Designing a minibinder against a gammaproteobacterial response regulator

The site on this response regulator is chemically mixed. Two helices and the neighbouring loops set leucines, prolines and aromatic rings beside polar and charged groups, so a binder has to cover nonpolar surface without stranding groups that prefer water. The structures and binding effects described here are all computed estimates, and only experiments could confirm them.

Target sequence: MSEEASKTRPECVLVVEDNEHAAYLLRTLLEHAGYVVSVSPDGRDALAKLASMEPVDLVLLDLMLPYVSGYQVLIEARQNPKWQHVPIIVVTARTLEMDAVRALQTGANDFVRKPFMPEELMARVRRAIDLGRRRSAA

Starting binder, 78 residues: SPERLIRHVVLYFISQIEAQIRERGPDGGGDPREVLEEIKEKFRDYVRGVLKALGIPEEEFDEYLEKLFEIVEREVSN

Modelled complex:
């Protein structure tokens, strides 16, 4: 039995992504790496989860969402006392330099352009979770 | 299943190509043949990255890639 199985709860990732194929790919990669994954298919569902769920260990957030934009989800997470310190990586097809700047200024921890490189994304997920744990422990 | 995963990867990649073409516009930065070849190379690299991340043995990659291109041709022809 691994140290992780005997010592801690599984680490949880919320994926906010409206493209069903992208969501399936992200879930598959994350579950293979040992994470528990929840998926919000739009910004409305993401906001409902912020209001009702216990915080996850990391959020992967697309900016281009139906109903409620990913920027709105990011703003709401940062204003929510339970979620304000949860690491958020923006993963989006928006490629303009100003989109990355705006996302980081709004409180994103990292910005990744689609199509993402799977090994790079998994490394950024691990790093963001580890940094978030150090912040919580402080 | 591997076939279900492959189908989702193909459809995800197609959606990303469509988004990039739309963003670039008709004058999107050069020789169309070179742009298409660049996209095809990125697709192969992308698929290899997914297969590697899922622990698929590298000796099986070519078989998966052949199946993927068969699926892409079918989906694009629709």
């Amino acid at each position: 039995m691994s140290e992780e199985a005997s010592k801690t709860r599984p680490e949880c990732v919320l994926v906010v992504e409206d493209n069903e194929h992208a969501a399936y790919l992200l879930r598959t990669l994350l579950e293979h790496a040992g994470y528990v994954v929840s998926v919000s298919p739009d910004g409305r569902d993401a906001l409902a989860k912020l209001a009702s769920m216990e915080p996850v260990d990391l959020v992967l957030l697309d900016l281009m969402l139906p109903y409620v934009s990913g920027y709105q989800v990011l703003i709401e997470a940062r204003q929510n006392p339970k979620w304000q310190h949860v690491p958020i990586i923006v993963v989006t097809a928006r490629t303009l330099e100003m989109d990355a700047v705006r996302a980081l200024q709004t409180g994103a921890n990292d910005f990744v352009r689609k199509p993402f490189m799977p090994e790079e994304l998994m490394a950024r997920v691990r790093r963001a979770i580890d940094l978030g744990r150090r912040r919580s422990a402080a | 299943s591997p076939e279900r995963l492959i189908r989702h990867v193909v459809l995800y990649f197609i959606s990303q190509i469509e988004a990039q073409i739309r963003e670039r516009g008709p004058d999107g930065g050069g020789d169309p043949r070179e742009v298409l070849e660049e996209i095809k190379e990125k697709f192969r690299d992308y698929v290899r990255g997914v297969l590697k991340a899922l622990g698929i043995p590298e000796e099986e990659f070519d078989e998966y890639l052949e199946k993927l291109f068969e699926i892409v041709e079918r989906e694009v022809s629709n």

The starting binder has no reliable modelled position on the target. Each step mutates the running best, which is replaced only when a variant improves on it.

The first step changes Leu11 to Tyr, Tyr12 to His and Glu23 to Asp in the binder's first helix, where no contacts can yet be assigned. The combination is predicted to be affinity-neutral. The variant still has no settled placement, so it says little about these positions.

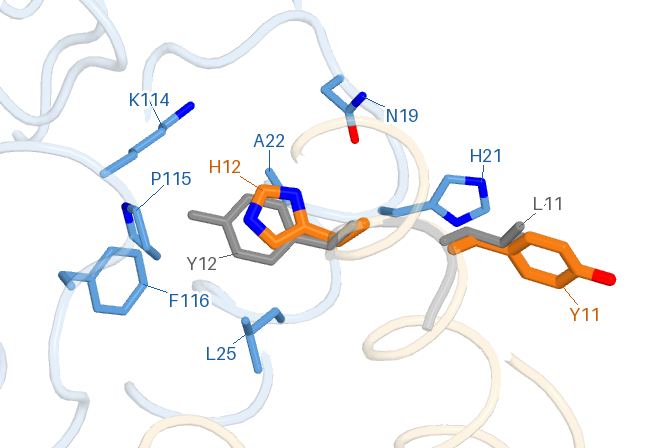
Tyr12 to His and Leu11 to Tyr, with old side chains in gray, new ones in orange and target residues, including His21, Ala22 and Leu25, in blue. The close-ups each come from a single predicted structure, whose polar contacts are dashed; only those that persist from model to model count as bonds in the text.

Next, Leu5 to Tyr alters another first-helix residue with no known partner. Introduced into this binder, it is a predicted setback for binding. The docking remains uncertain, leaving no contacts to explain the loss.

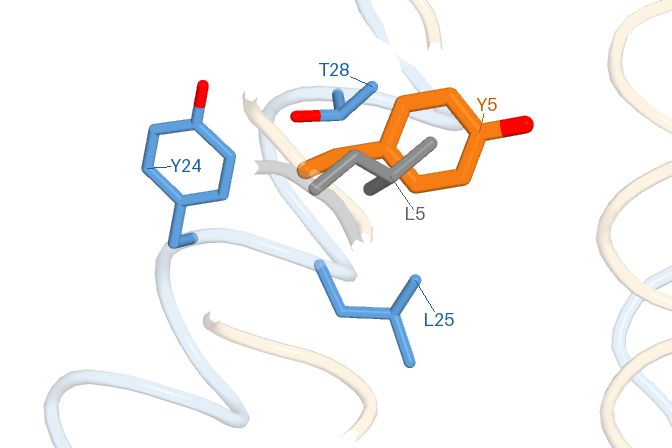
Leu5 to Tyr, with target Tyr24, Leu25 and Thr28.

Val9 to Met also falls in the first helix, at a position with no assigned contacts. The binder bearing it far outperforms the running best in the prediction, and Met9 is carried forward. The complex now has a well-defined arrangement, with Met9 against target Leu25. A longer, flexible nonpolar side chain probably reaches that leucine more easily than the short, branched valine.

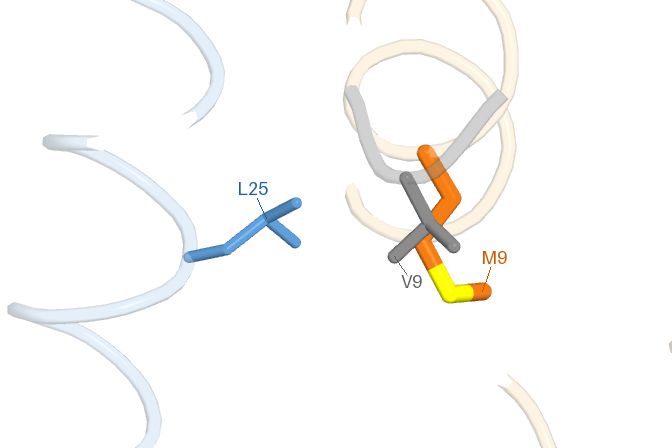
Val9 to Met, with target Leu25.

Tyr46 to Asn, in the second helix, replaces a ring that rests on target Leu25 and Phe116. For the modelled complex, this is an affinity-reducing change. Asn46 only grazes the target from Pro115 to Pro118, and binder Lys42 leaves Pro115, although binder Tyr12 gains that contact. A small amide seems unable to cover the nonpolar surface that the ring did.

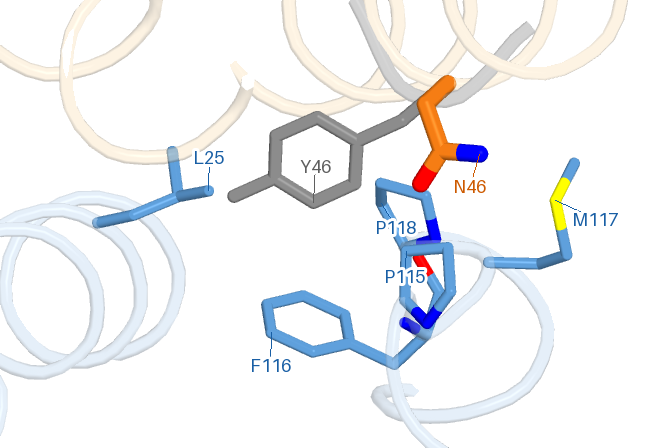
Tyr46 to Asn, with target Leu25, Pro115, Phe116 and Pro118.

The following step pairs Met9 to Ile with Lys52 to Arg. Met9 touches target Leu25, and Lys52, in the second helix, forms a salt bridge with target Glu119. Together they are a large predicted setback. Both new residues keep those contacts, while binder Lys42 loses target Pro115. The contacts do not explain so large a drop. Isoleucine shares valine's branching near the backbone and may fit poorly, but neither mutation is tested alone.

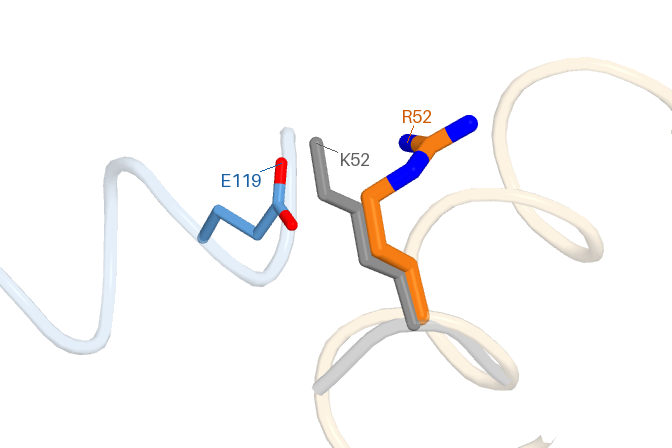
Lys52 to Arg, with target Glu119.

Ser15 to Asp comes with Ala53 to Ile. Ser15 hydrogen-bonds to target Asn19, while Ala53, in the second helix, just brushes target Leu29 and His32. This binder is computed to outperform the running best, and both mutations are kept. Asp15 retains the hydrogen bond. Ile53 nestles against target Leu29, Pro118 and Glu119 and makes a backbone hydrogen bond to His32. The added nonpolar packing is a plausible cause, though the step does not separate the two mutations.

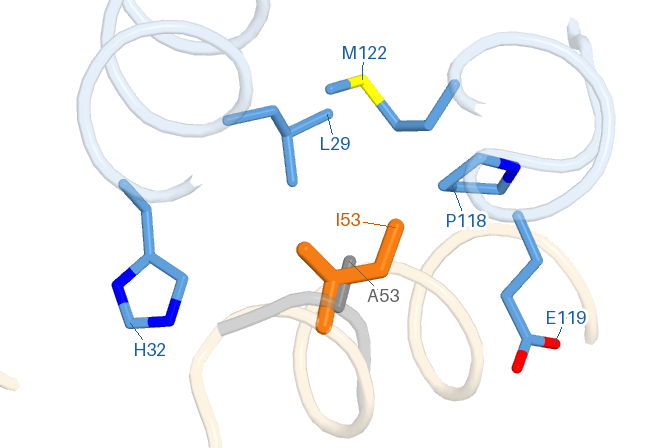
Ala53 to Ile, with target Leu29, His32, Pro118, Glu119 and Met122.

Ile39 to Phe changes a second-helix residue that makes no lasting contact with the target. The variant is predicted to be affinity-enhancing and becomes the running best. Phe39 has no consistent target partner at this stage either, so direct contacts do not account for the gain. The ring may help the binder's own helices pack.

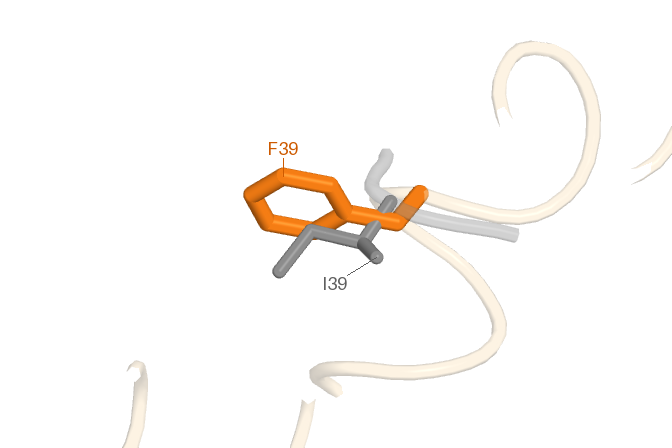
Ile39 to Phe, with no target residue near enough to be drawn.

Phe13 to Tyr is then combined with Tyr46 to Asn. Phe13 has no regular target contact, whereas Tyr46 now lies across target Leu25, Phe116 and Pro118. The pair is a setback for predicted binding. Tyr13 stays out of the interface. Asn46 touches Pro118 and hydrogen-bonds to the Phe116 backbone, but gives up Leu25, which binder His8 also loses and binder Val50 picks up. As with Asn46 alone, lost ring packing is the likely cost, although Tyr13 may contribute.

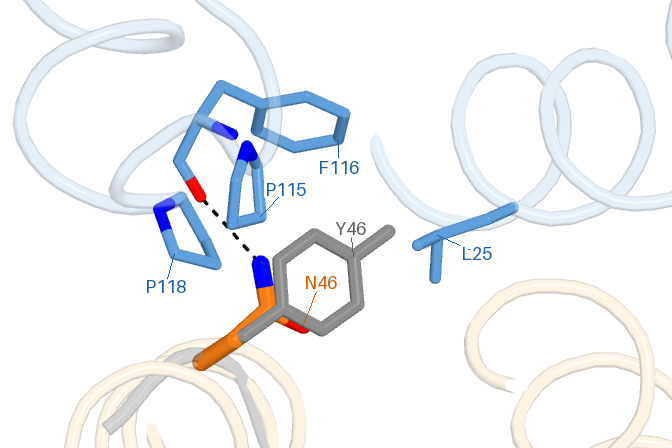
Tyr46 to Asn, with target Leu25, Pro115, Phe116 and Pro118.

Ile53 to Arg puts a charge in place of the side chain that contacts target Leu29, Pro118 and Glu119. The resulting binder falls far below the running best in the prediction. Arg53 keeps Leu29 and the backbone bond to His32, reaches Met122 and forms a salt bridge with Glu119, but loses Pro118. Binder Lys52 meanwhile loses its own bridge to Glu119. The arginine appears merely to take over an existing ion pair while bringing charge into a largely nonpolar spot.

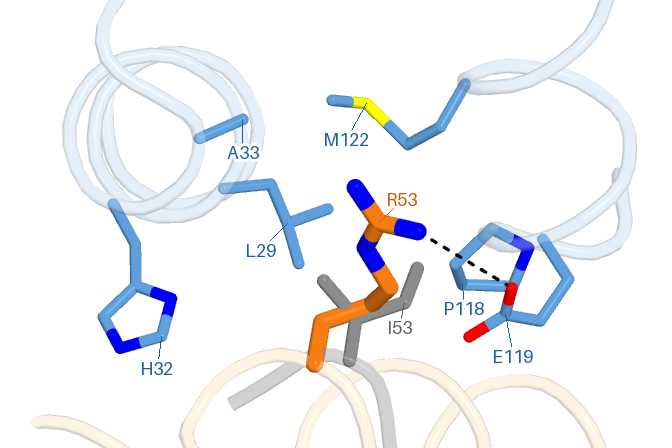
Ile53 to Arg, with target Leu29, His32, Pro118, Glu119 and Met122.

Phe43 to His and Val50 to Ala both lie in the second helix. Phe43 skims target Pro115, and Val50 sits against target Leu29 and Pro118. The double mutation is computed to be affinity-reducing. His43 packs more closely on Pro115, but Ala50 scarcely reaches either of the valine's partners. The smaller side chain may leave a gap, though a cost from His43 cannot be excluded.

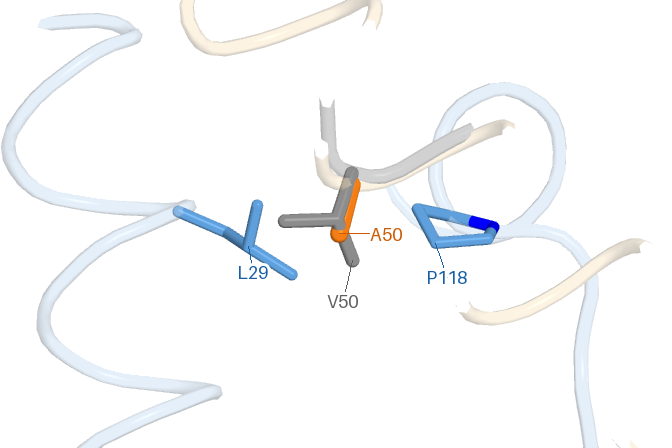
Val50 to Ala, with target Leu29 and Pro118.

Leu11 to Gln makes a polar residue of one that leans on target His21. It is a neutral change for predicted binding and is not adopted here. Gln11 holds the same contact, suggesting that this position does not need a hydrophobic side chain.

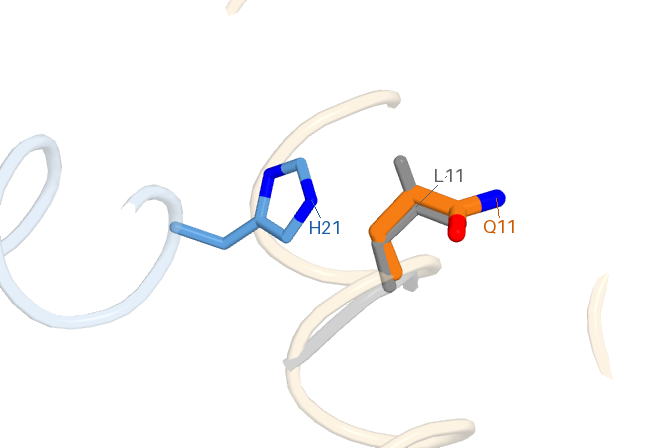
Leu11 to Gln, with target His21.

Asp15 to Gly removes the side chain at a position hydrogen-bonded to target Asn19. The modelled binder performs like the running best. Gly15 hardly meets Asn19, and there are shifts elsewhere: binder Gln16 gains target Lys114, and binder Glu23 approaches the like-charged target Asp99. The hydrogen bond seems dispensable, which points to Ile53 as the likelier source of the earlier joint gain.

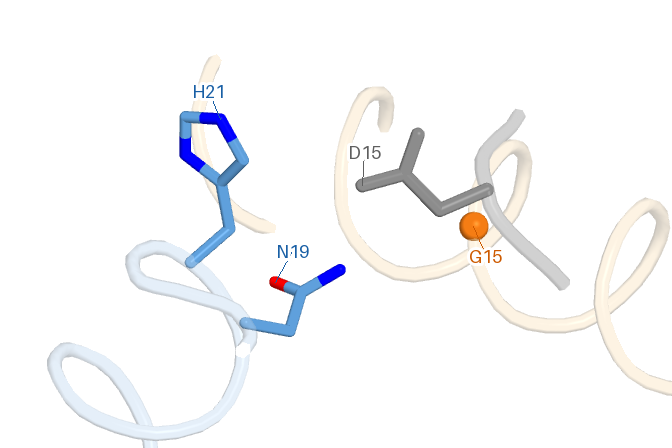
Asp15 to Gly, with target Asn19 and His21.

His8 to Val replaces a first-helix residue that hydrogen-bonds to target His21 and packs against His21, Tyr24 and Leu25. The variant is predicted to be affinity-reducing. Val8 touches all three but cannot make the hydrogen bond, and a new one from binder Asp15 to His21 apparently does not compensate. The position seems to benefit from a ring that can both pack and bond.

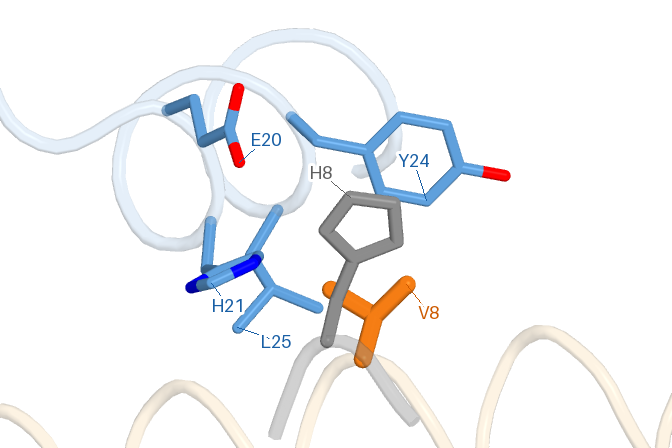
His8 to Val, with target His21, Tyr24 and Leu25.

Glu23 to Gln removes a charge from a first-helix residue in light contact with target Thr95. In the model, it is neutral for binding. Gln23 gains a hydrogen bond to the backbone of target Ala93. At the rim of an interface, such a bond probably just replaces one with water.

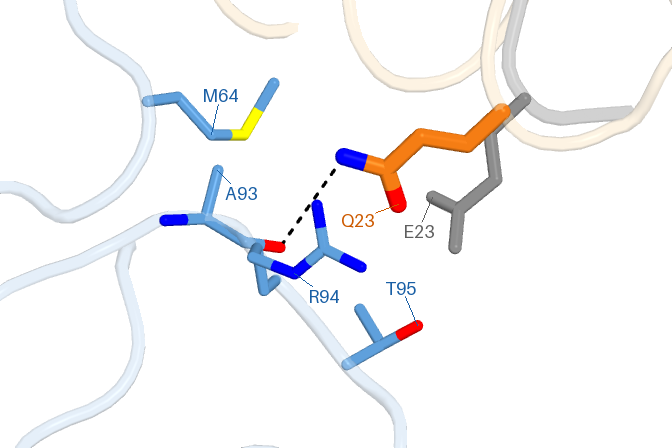
Glu23 to Gln, with target Ala93, Arg94 and Thr95.

Tyr12 to Asp exchanges a ring lying on target Ala22 and Leu25 for a short acid. The binder bearing it is predicted to underperform the running best by a wide margin. Asp12 contacts His21 and Ala22 but not Leu25, which binder His8 also loses, though binder Val50 gains it. Uncovering nonpolar surface and placing a carboxylate beside it are probably both costly.

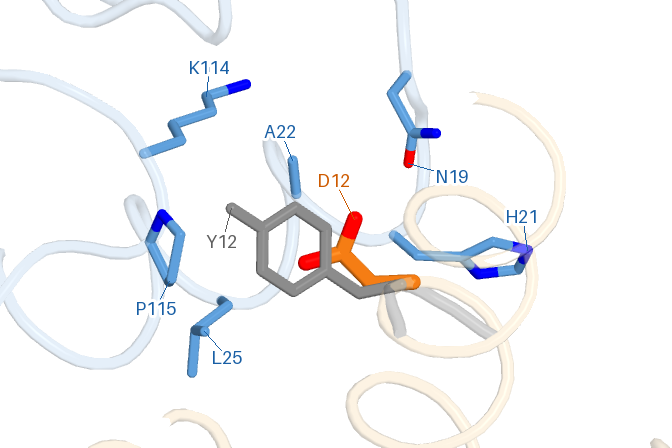
Tyr12 to Asp, with target His21, Ala22, Leu25 and Lys114.

Leu11 to Gln, Tyr12 to Phe and Gln16 to Met are made together. Leu11 touches target His21, Tyr12 covers Ala22 and Leu25, and Gln16 lightly meets Ala93, Lys114 and Pro115. The set is computed to be affinity-neutral and is not kept. Gln11 stays on His21, Phe12 keeps the tyrosine's partners and adds Lys114, and Met16 settles on Lys114 and Pro115. Unless opposing effects cancel, the ring at position 12 matters more than its hydroxyl.

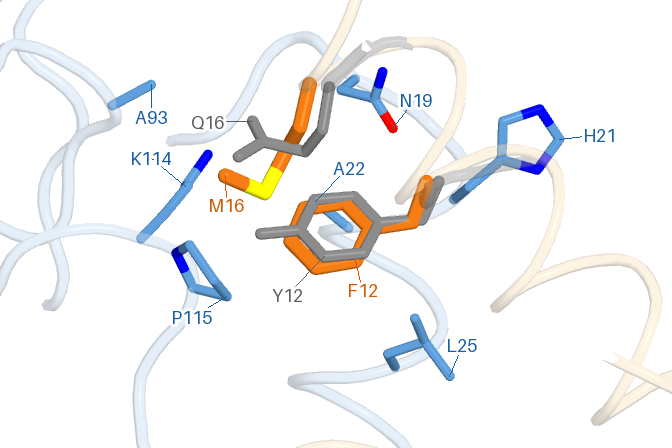
Tyr12 to Phe and Gln16 to Met, with target Ala22, Leu25, Lys114 and Pro115.

Glu23 to Lys reverses the charge of the residue that grazes target Thr95. This is a neutral change for predicted binding. Lys23 makes only glancing contact with target Ala93 and Thr95, consistent with an exposed position where charge matters little.

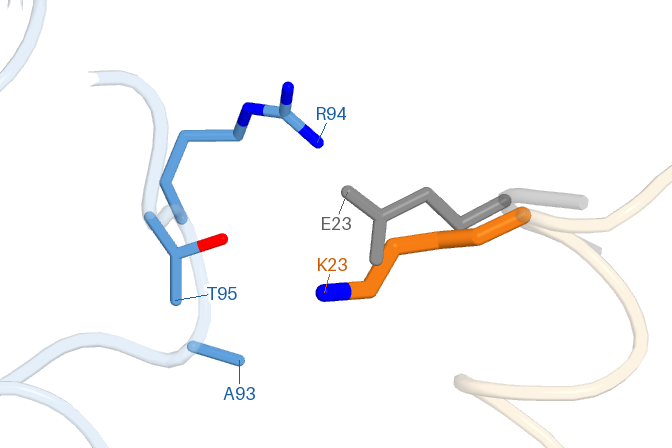
Glu23 to Lys, with target Ala93, Arg94 and Thr95.

Arg4 to Lys alters a residue near the start of the first helix that lies along target Tyr24. The variant is expected to bind about as well as the running best. Lys4 keeps the contact, probably because either long, basic side chain can lie against the ring.

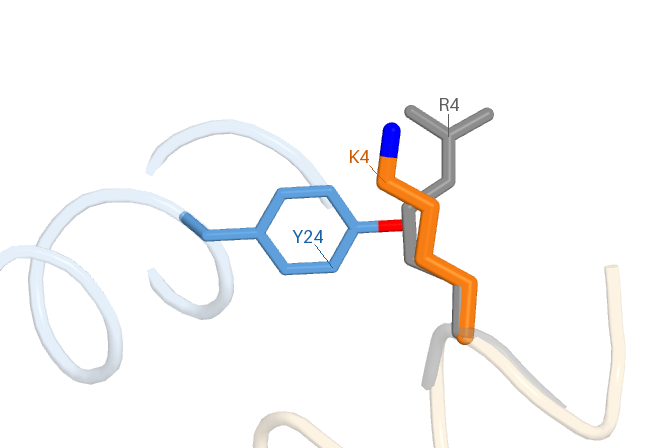
Arg4 to Lys, with target Tyr24.

Leu11 to Gln and Gln16 to Met are next joined by Ala19 to Tyr, all in the first helix. Leu11 rests on target His21, Gln16 brushes Ala93, Lys114 and Pro115, and Ala19 has no stable partner. The combination is predicted to be affinity-enhancing, and all three mutations are kept. Gln11 retains His21, Met16 packs against Lys114 and Pro115, and Tyr19 reaches target Met64 and Ala93. Since the first two were part of a neutral set, the new ring's coverage of these loops is the likeliest cause, but Tyr19 is never tested alone.

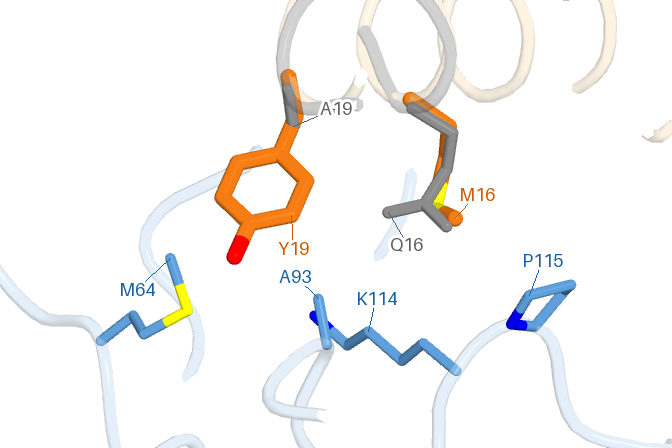
Gln16 to Met and Ala19 to Tyr, with target Met64, Ala93, Lys114 and Pro115.

That variant is the best design overall. It carries Met9, Gln11, Asp15, Met16, Tyr19, Phe39 and Ile53, and is predicted to bind far better than the starting binder. Its modelled interface is well defined, with Phe39 now touching target Pro115.

Final binder: SPERLIRHMVQYFIDMIEYQIRERGPDGGGDPREVLEEFKEKFRDYVRGVLKILGIPEEEFDEYLEKLFEIVEREVSN

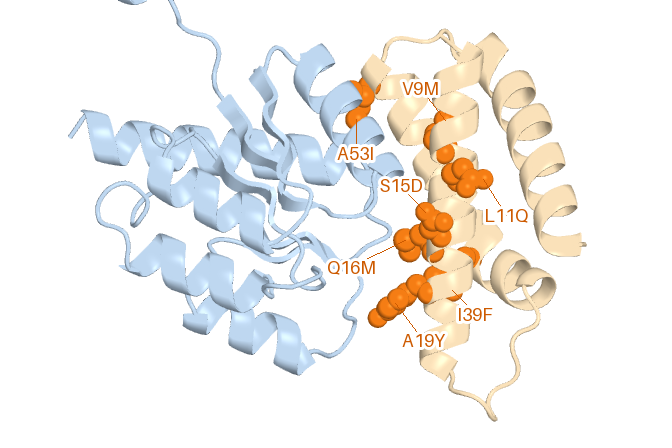
The whole final complex, with the target in pale blue, the binder in pale orange and side chains that differ from the start as orange spheres.

For this target, the predictions favor nonpolar coverage of Leu25, Leu29, Phe116 and Pro118 by two binder helices. Around target Leu25, they favor a flexible methionine at binder position 9, aromatic rings at 12 and 46, and a histidine at 8 that also bonds to target His21. Against target Leu29 and Pro118, they favor branched hydrophobic residues such as Val50 and Ile53, with Lys52 alongside to pair with target Glu119. Phenylalanine is preferred at 39, and a tyrosine at 19 probably extends the interface usefully to target Met64 and Ala93.

Binder positions 4, 11, 15 and 23 tolerate the substitutions tried. The changes to avoid, on these predictions, are small polar residues at 12 or 46, valine at 8, arginine at 53, and the pairings of Ile9 with Arg52 and His43 with Ala50. A new hydrogen bond or salt bridge does not appear to repay lost packing at the centre of this site.